Mutating a minibinder against a Burkholderiales antibiotic biosynthesis monooxygenase

The starting design is a 70-residue minibinder that rests two helices and their connecting loop against a helical patch of its target, an antibiotic biosynthesis monooxygenase from Burkholderiales. All structures and binding outcomes here are computed, not measured.

Target: MQALVVEFRIYAPHIDAFAKAIVENARASREGEPGCRQFDVCRDPSDPSVFFLYELYDDEAAVQAHLQSPHFLQMNAATEDWVSAKTVWRRERIAP

Starting design: HNSGRLSAPEAQRFFRRMRRIVRRIFRRIFRRNGVSSHDYSHPLVQRYLQLLRLIQRMQLRYYRENGFQQ

Predicted complex (target, then binder):
């Protein structure tokens, strides 16, 4: 399985709108993508501007299906100007 | 020469700007036509998504060809 580990930092005026958008994107992925096994949205309890995502996909094809999905494309286009920093790690999950 | 090759942050800003332009155009079109951007069956929404997919493919190709992570 392929894991995407994502950290976002969000400009202060956009934190609440970003939270709504990323939670809806997570729901759409879990419910609409057969290859999406898990999509967790977390916030840093000490810094409301920082979000952490754990995303789990069957394989690379499932990752590409996510990146091509209507809900991802629309969310990314709407929110990317709100992001001051983004880090993505791609990992193979070898065990739960 | 070197001014034609974008760094990873510069490439990210370039593709972000392309998406911003498309989003601004379609936001006005959607407003004028009373179209929800979440109505994925609507022809105008399909066109919008098609352009966003094109930009994403261009960006992924650029990153792969230049050894960038994304």
């Amino acid at each position: 399985m392929q894991a995407l580990v994502v950290e976002f930092r969000i400009y202060a005026p956009h934190i609440d709108a970003f939270a709504k958008a990323i939670v809806e994107n997570a729901r759409a992925s879990r419910e609409g993508e057969p290859g999406c096994r898990q999509f967790d949205v977390c916030r840093d309890p000490s810094d409301p501007s920082v979000f952490f995502l754990y995303e789990l996909y069957d394989d690379e094809a499932a990752v590409q299906a996510h990146l091509q999905s209507p809900h991802f494309l629309q969310m990314n286009a709407a929110t990317e100007d709100w992001v001051s920093a983004k880090t993505v790690w791609r990992r193979e999950r070898i065990a739960p | 020469h070197n001014s034609g090759r974008l760094s990873a942050p510069e490439a990210q800003r370039f593709f972000r700007r392309m998406r911003r332009i498309v989003r601004r155009i379609f936001r006005r079109i959607f407003r004028r036509n009373g179209v929800s951007s979440h109505d994925y069956s609507h022809p105008l929404v399909q066109r919008y998504l098609q352009l966003l997919r094109l930009i994403q493919r261009m960006q992924l190709r650029y990153y792969r060809e230049n050894g960038f992570q994304q």

On binder helix 1, Arg16, Arg20 and Arg23 form salt bridges with target Asp81, and Arg19 with target Glu80. In the loop, Ser37 and His38 hydrogen-bond to target Gln74, while Tyr40 leans on target Pro70. On helix 2, Leu49 and Leu52 cover target Pro70, Leu73 and Ala77, and Arg53 and Gln56 hydrogen-bond to the target backbone. Each variant mutates the template, meaning the best binder so far.

1. What do Arg19 to Ile and Ser37 to Gly do? Result: They are predicted to be strongly deleterious. Gly37 keeps the backbone hydrogen bond to target Gln74, but Ile19 trades the salt bridge with target Glu80 for contact with target Ala77. The missing charge pair is the likelier cause.

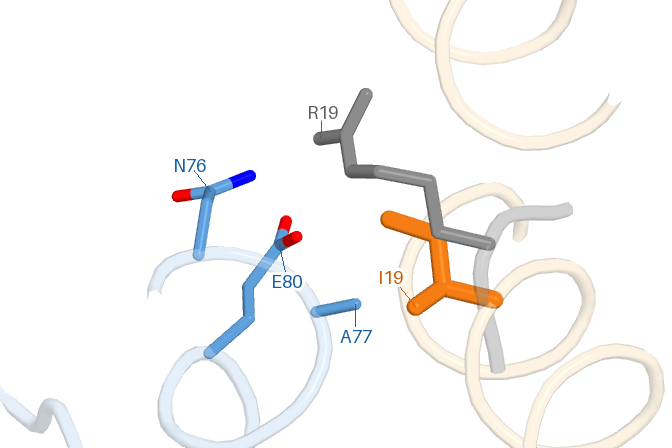
Arg19 to Ile near target Asn76, Ala77 and Glu80, with the old side chain gray, the new one orange and target residues blue. Throughout, dashed lines are the polar contacts of just the one model drawn; the description keeps to bonds found in a majority of the models.

2. What about Leu52 to His with Arg53 to Gln? Result: This variant is predicted to diminish binding. Gln53 keeps the bond to the backbone of target Gln68 and adds one to its side chain. His52 still meets target Leu73 and Ala77, but a polar ring may suit those nonpolar neighbors poorly.

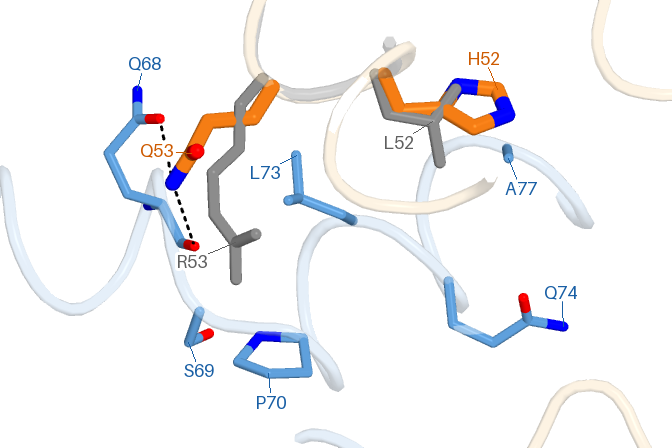
Leu52 to His and Arg53 to Gln, beside target Gln68, Leu73 and Ala77.

3. How do His38 to Gln and Leu49 to Tyr fare? Result: The pair is computed to be unfavorable. Tyr49 spreads across target Pro70, Leu73 and Gln74, while position 38 loses its hydrogen bond to that glutamine. The wider contact apparently does not compensate.

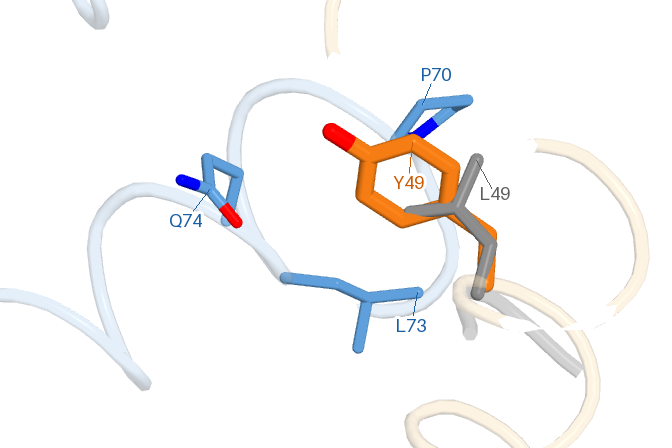
Leu49 to Tyr, with target Pro70, Leu73 and Gln74.

4. What follows from Arg20 to His and Leu52 to Phe? Result: Binding is predicted to diminish sharply. The shorter, mostly neutral His20 only grazes target Asp81, giving up the salt bridge. Phe52 meets the same target residues as leucine, though its bulk could share the blame.

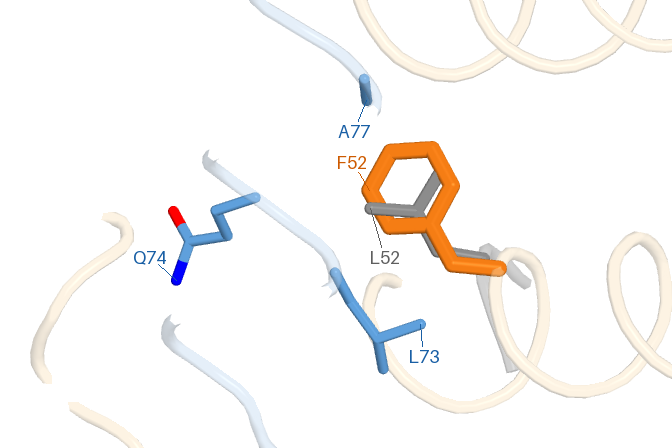
Leu52 to Phe, with target Leu73, Gln74 and Ala77.

5. What is the effect of Ala8 to Ser and Phe68 to Tyr? Result: The variant is predicted to be neutral. Each mutation adds a hydroxyl at a position with no lasting target contact before or after. The template stays unchanged.

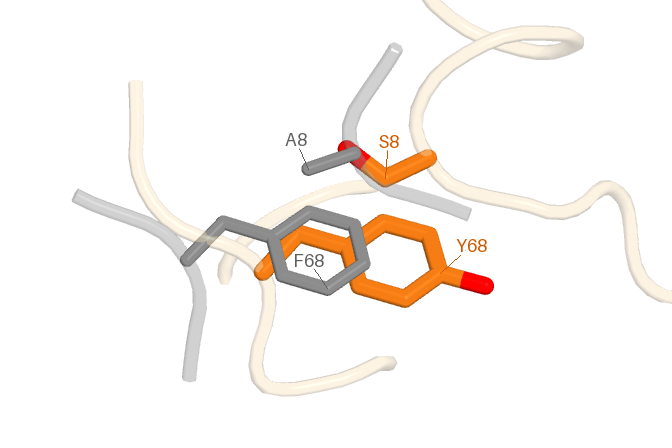
Ala8 to Ser and Phe68 to Tyr, with no target residue near enough to draw.

6. How about Arg23 to Trp with Tyr40 to Ala? Result: These mutations are predicted to be deleterious. Trp23 gives up arginine's salt bridge to target Asp81 and its hold on target Ala77, and the small Ala40 no longer reaches target Pro70. Either loss could matter.

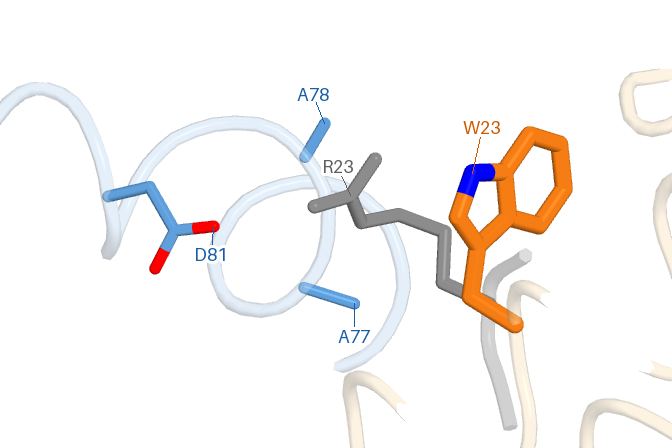
Arg23 to Trp, near target Ala77, Ala78 and Asp81.

7. What comes of Arg19 to His, Ser37 to Thr and His38 to Ser? Result: The combination is computed to be unfavorable. Thr37 gains a hydrogen bond to target Gln74 as position 38 loses one. His19 hydrogen-bonds to target Glu80, probably an incomplete substitute for the salt bridge.

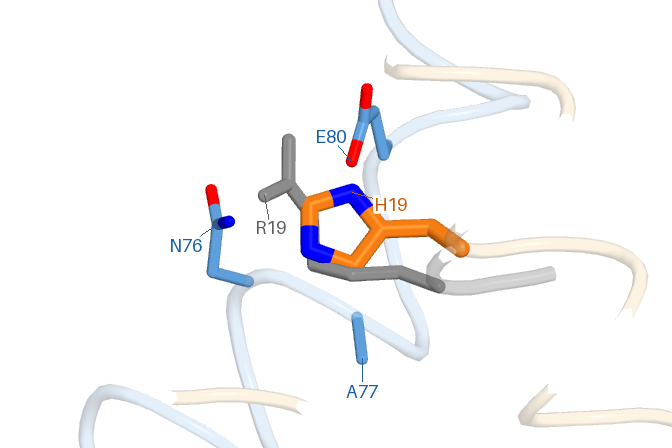
Arg19 to His, near target Asn76, Ala77 and Glu80.

8. What happens with Arg19 to Glu and Tyr40 to His? Result: They are predicted to diminish binding greatly. The variant cannot be placed reliably, so its contacts are unknown. Repulsion is plausible, since Glu19 puts a negative charge where arginine paired with target Glu80.

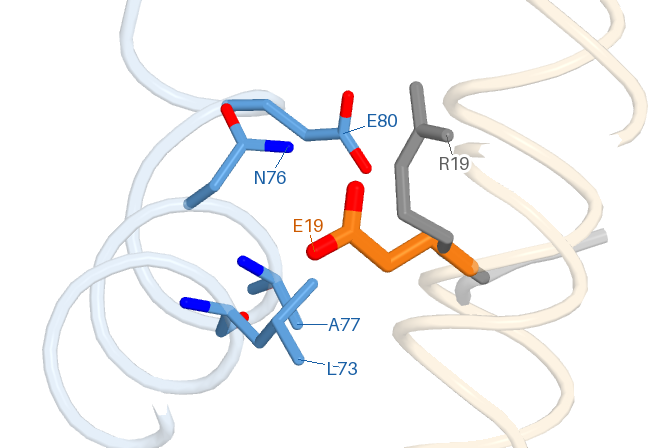
Arg19 to Glu, overlaid on the template's pose near target Leu73, Ala77 and Glu80.

9. How do Arg20 to Tyr, Leu49 to Phe and Gln56 to Val perform? Result: This set is computed to be highly unfavorable. No dependable pose emerges. Tyrosine cannot form a salt bridge with target Asp81, nor can valine's side chain hydrogen-bond to target Leu67 and Gln68, so both ends of the interface may suffer.

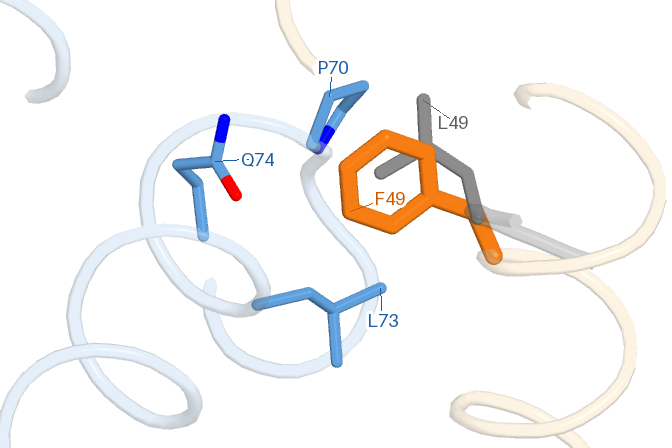
Leu49 to Phe, with target Pro70, Leu73 and Gln74.

10. What about Arg19 to Met, Ser37 to Lys and Gln70 to Met? Result: The variant is predicted to be strongly deleterious. Lys37 retains the backbone bond to target Gln74, and binder position 70 had little contact to lose. Met19, like isoleucine, leaves target Glu80 for Ala77, again implicating the lost salt bridge.

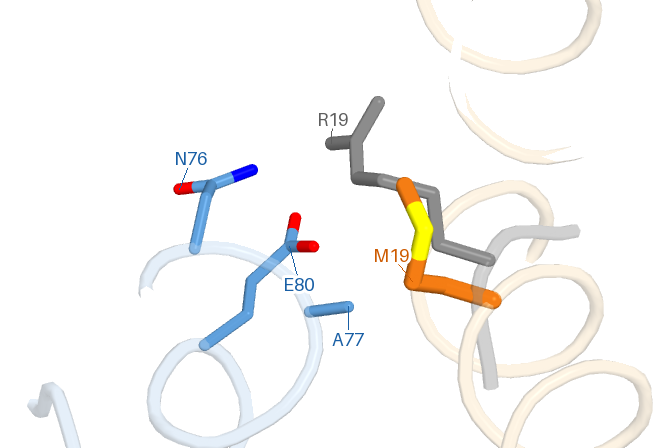
Arg19 to Met, near target Asn76, Ala77 and Glu80.

11. What does Leu52 to Phe do alongside Arg53 to Leu? Result: Together they are predicted to diminish binding. Phe52 loses target Leu73, and Leu53 drops the bond to the backbone of target Gln68. Binder Gln56 also lets go of target Leu67 and Leu73, suggesting that helix 2 sits less snugly.

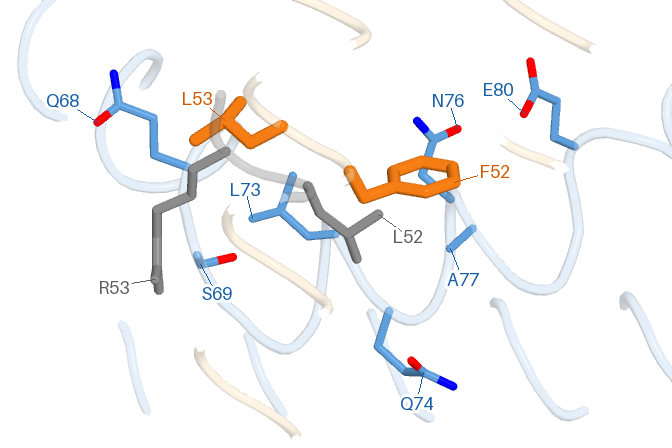
Leu52 to Phe and Arg53 to Leu, beside target Gln68, Leu73 and Ala77.

12. What follows from Asn2 to Pro, Arg16 to Met and Ile25 to Arg? Result: The set is predicted to be beneficial, and all three enter the template. Met16 stays against target Glu80 without arginine's bridge to target Asp81, while positions 2 and 25 remain off the interface. That bridge appears dispensable, but the contacts do not explain the gain.

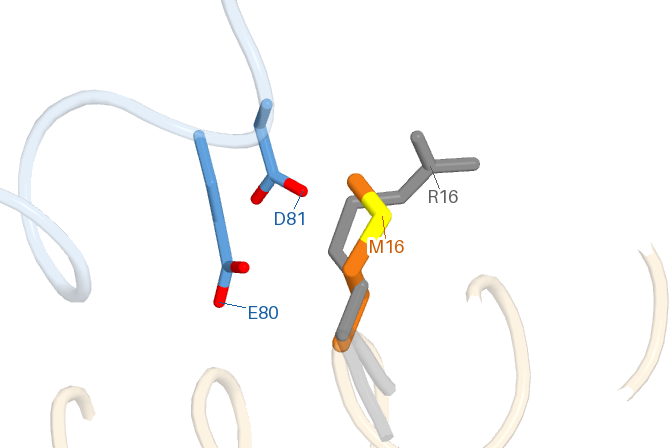
Arg16 to Met, with target Glu80 and Asp81.

13. How do Tyr48 to Phe and Leu49 to Lys fare? Result: They are computed to be highly unfavorable, and the pose is uncertain. In the template, Tyr48 only brushes the target, whereas Leu49 now nestles against target Pro70, Leu73 and Gln74. A charge on this largely nonpolar patch is the likelier problem.

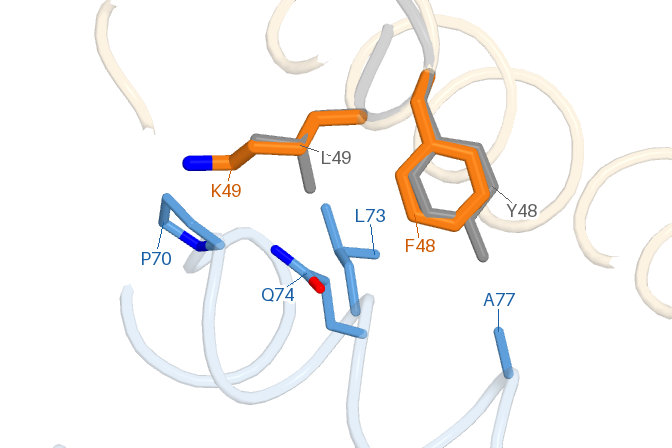
Tyr48 to Phe and Leu49 to Lys, overlaid on the template's pose near target Pro70, Leu73, Gln74 and Ala77.

14. What happens with Leu49 to Ile and Leu60 to Gln? Result: The pair is predicted to boost binding and is carried forward. Ile49 keeps a nonpolar side chain against target Pro70 and Gln74, though it leaves target Leu73. Gln60 hydrogen-bonds to target Gln64 and Gln68 where leucine made no stable contact, which may account for the gain.

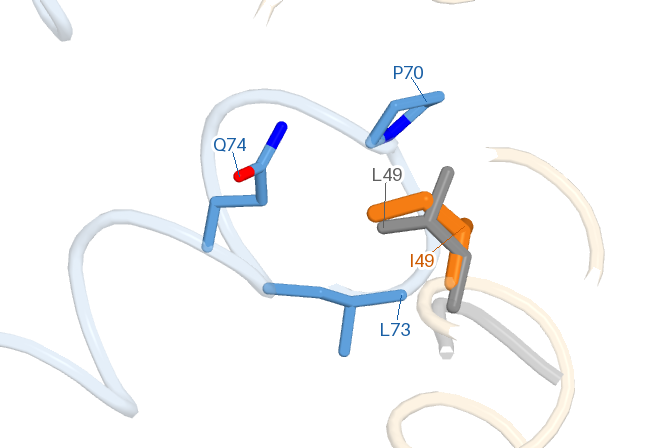
Leu49 to Ile, with target Pro70, Leu73 and Gln74.

15. What comes of Ser37 to Glu and Tyr40 to Phe? Result: This variant is computed to be favorable and becomes the template. Glu37 bonds to target Gln74 through its side chain instead of its backbone. Phe40 loses tyrosine's hydrogen bond to that residue but lies against target Pro70, His71 and Gln74. Either the new bond or the broader packing could be responsible.

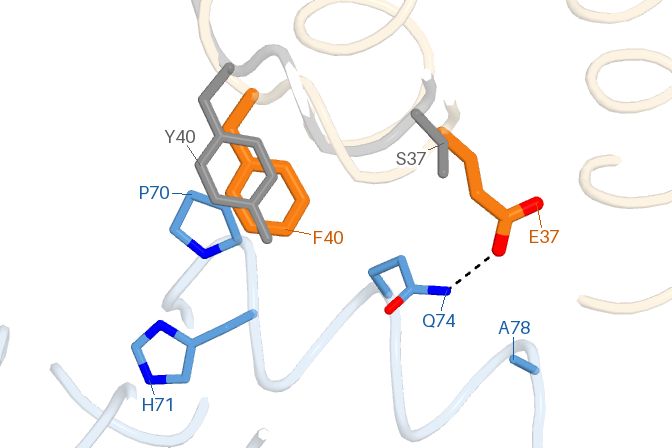
Ser37 to Glu and Tyr40 to Phe, beside target Pro70, His71 and Gln74.

16. What do Met16 to Phe and Leu52 to Ile do? Result: They are predicted to be strongly deleterious. Phe16 adds contact with target Asp81, and Ile52 keeps leucine's partners, but binder Arg20 loses its salt bridge and binder Gln60 its bond to target Gln64. The ring may displace Arg20, or isoleucine's branching may shift helix 2.

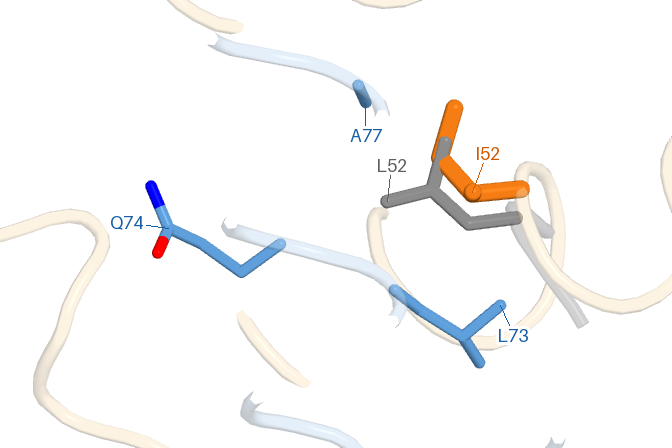
Leu52 to Ile, with target Leu73, Gln74 and Ala77.

The best design is variant 15, predicted to bind far better than the start. It carries Asn2 to Pro, Arg16 to Met, Ile25 to Arg, Ser37 to Glu, Tyr40 to Phe, Leu49 to Ile and Leu60 to Gln.

Final design: HPSGRLSAPEAQRFFMRMRRIVRRRFRRIFRRNGVSEHDFSHPLVQRYIQLLRLIQRMQQRYYRENGFQQ

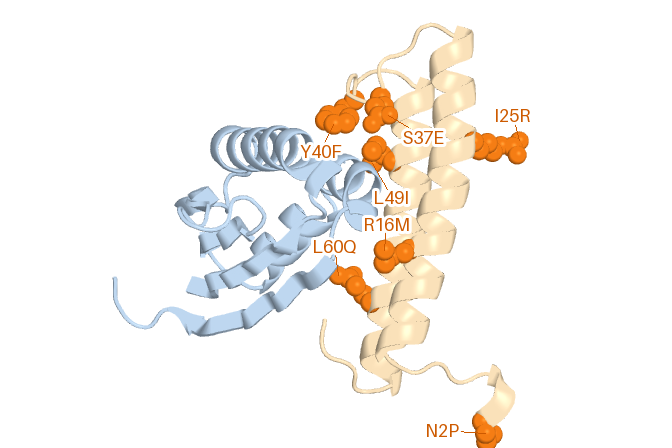
The final complex, with the target pale blue, the binder pale orange and side chains that differ from the start as orange spheres.

What does this target want from a binder? Mutations always came in groups, so preferences at single positions are inferred. The predictions favor arginines at binder positions 19 and 20 to pair with target Glu80 and Asp81, with Arg23 against target Ala77 and methionine sufficing at 16. In the center, they favor nonpolar Phe40, Ile49 and Leu52 over target Pro70, Leu73 and Ala77. Around that core they favor hydrogen bonds: from binder Glu37 to target Gln74, and from binder Arg53, Gln56, Arg57 and Gln60 to target Gln64, Leu67 and Gln68. They disfavor variants that remove the positive charge at 19 or 20, put lysine or an aromatic ring at 49, replace Leu52, or make 53 or 56 nonpolar.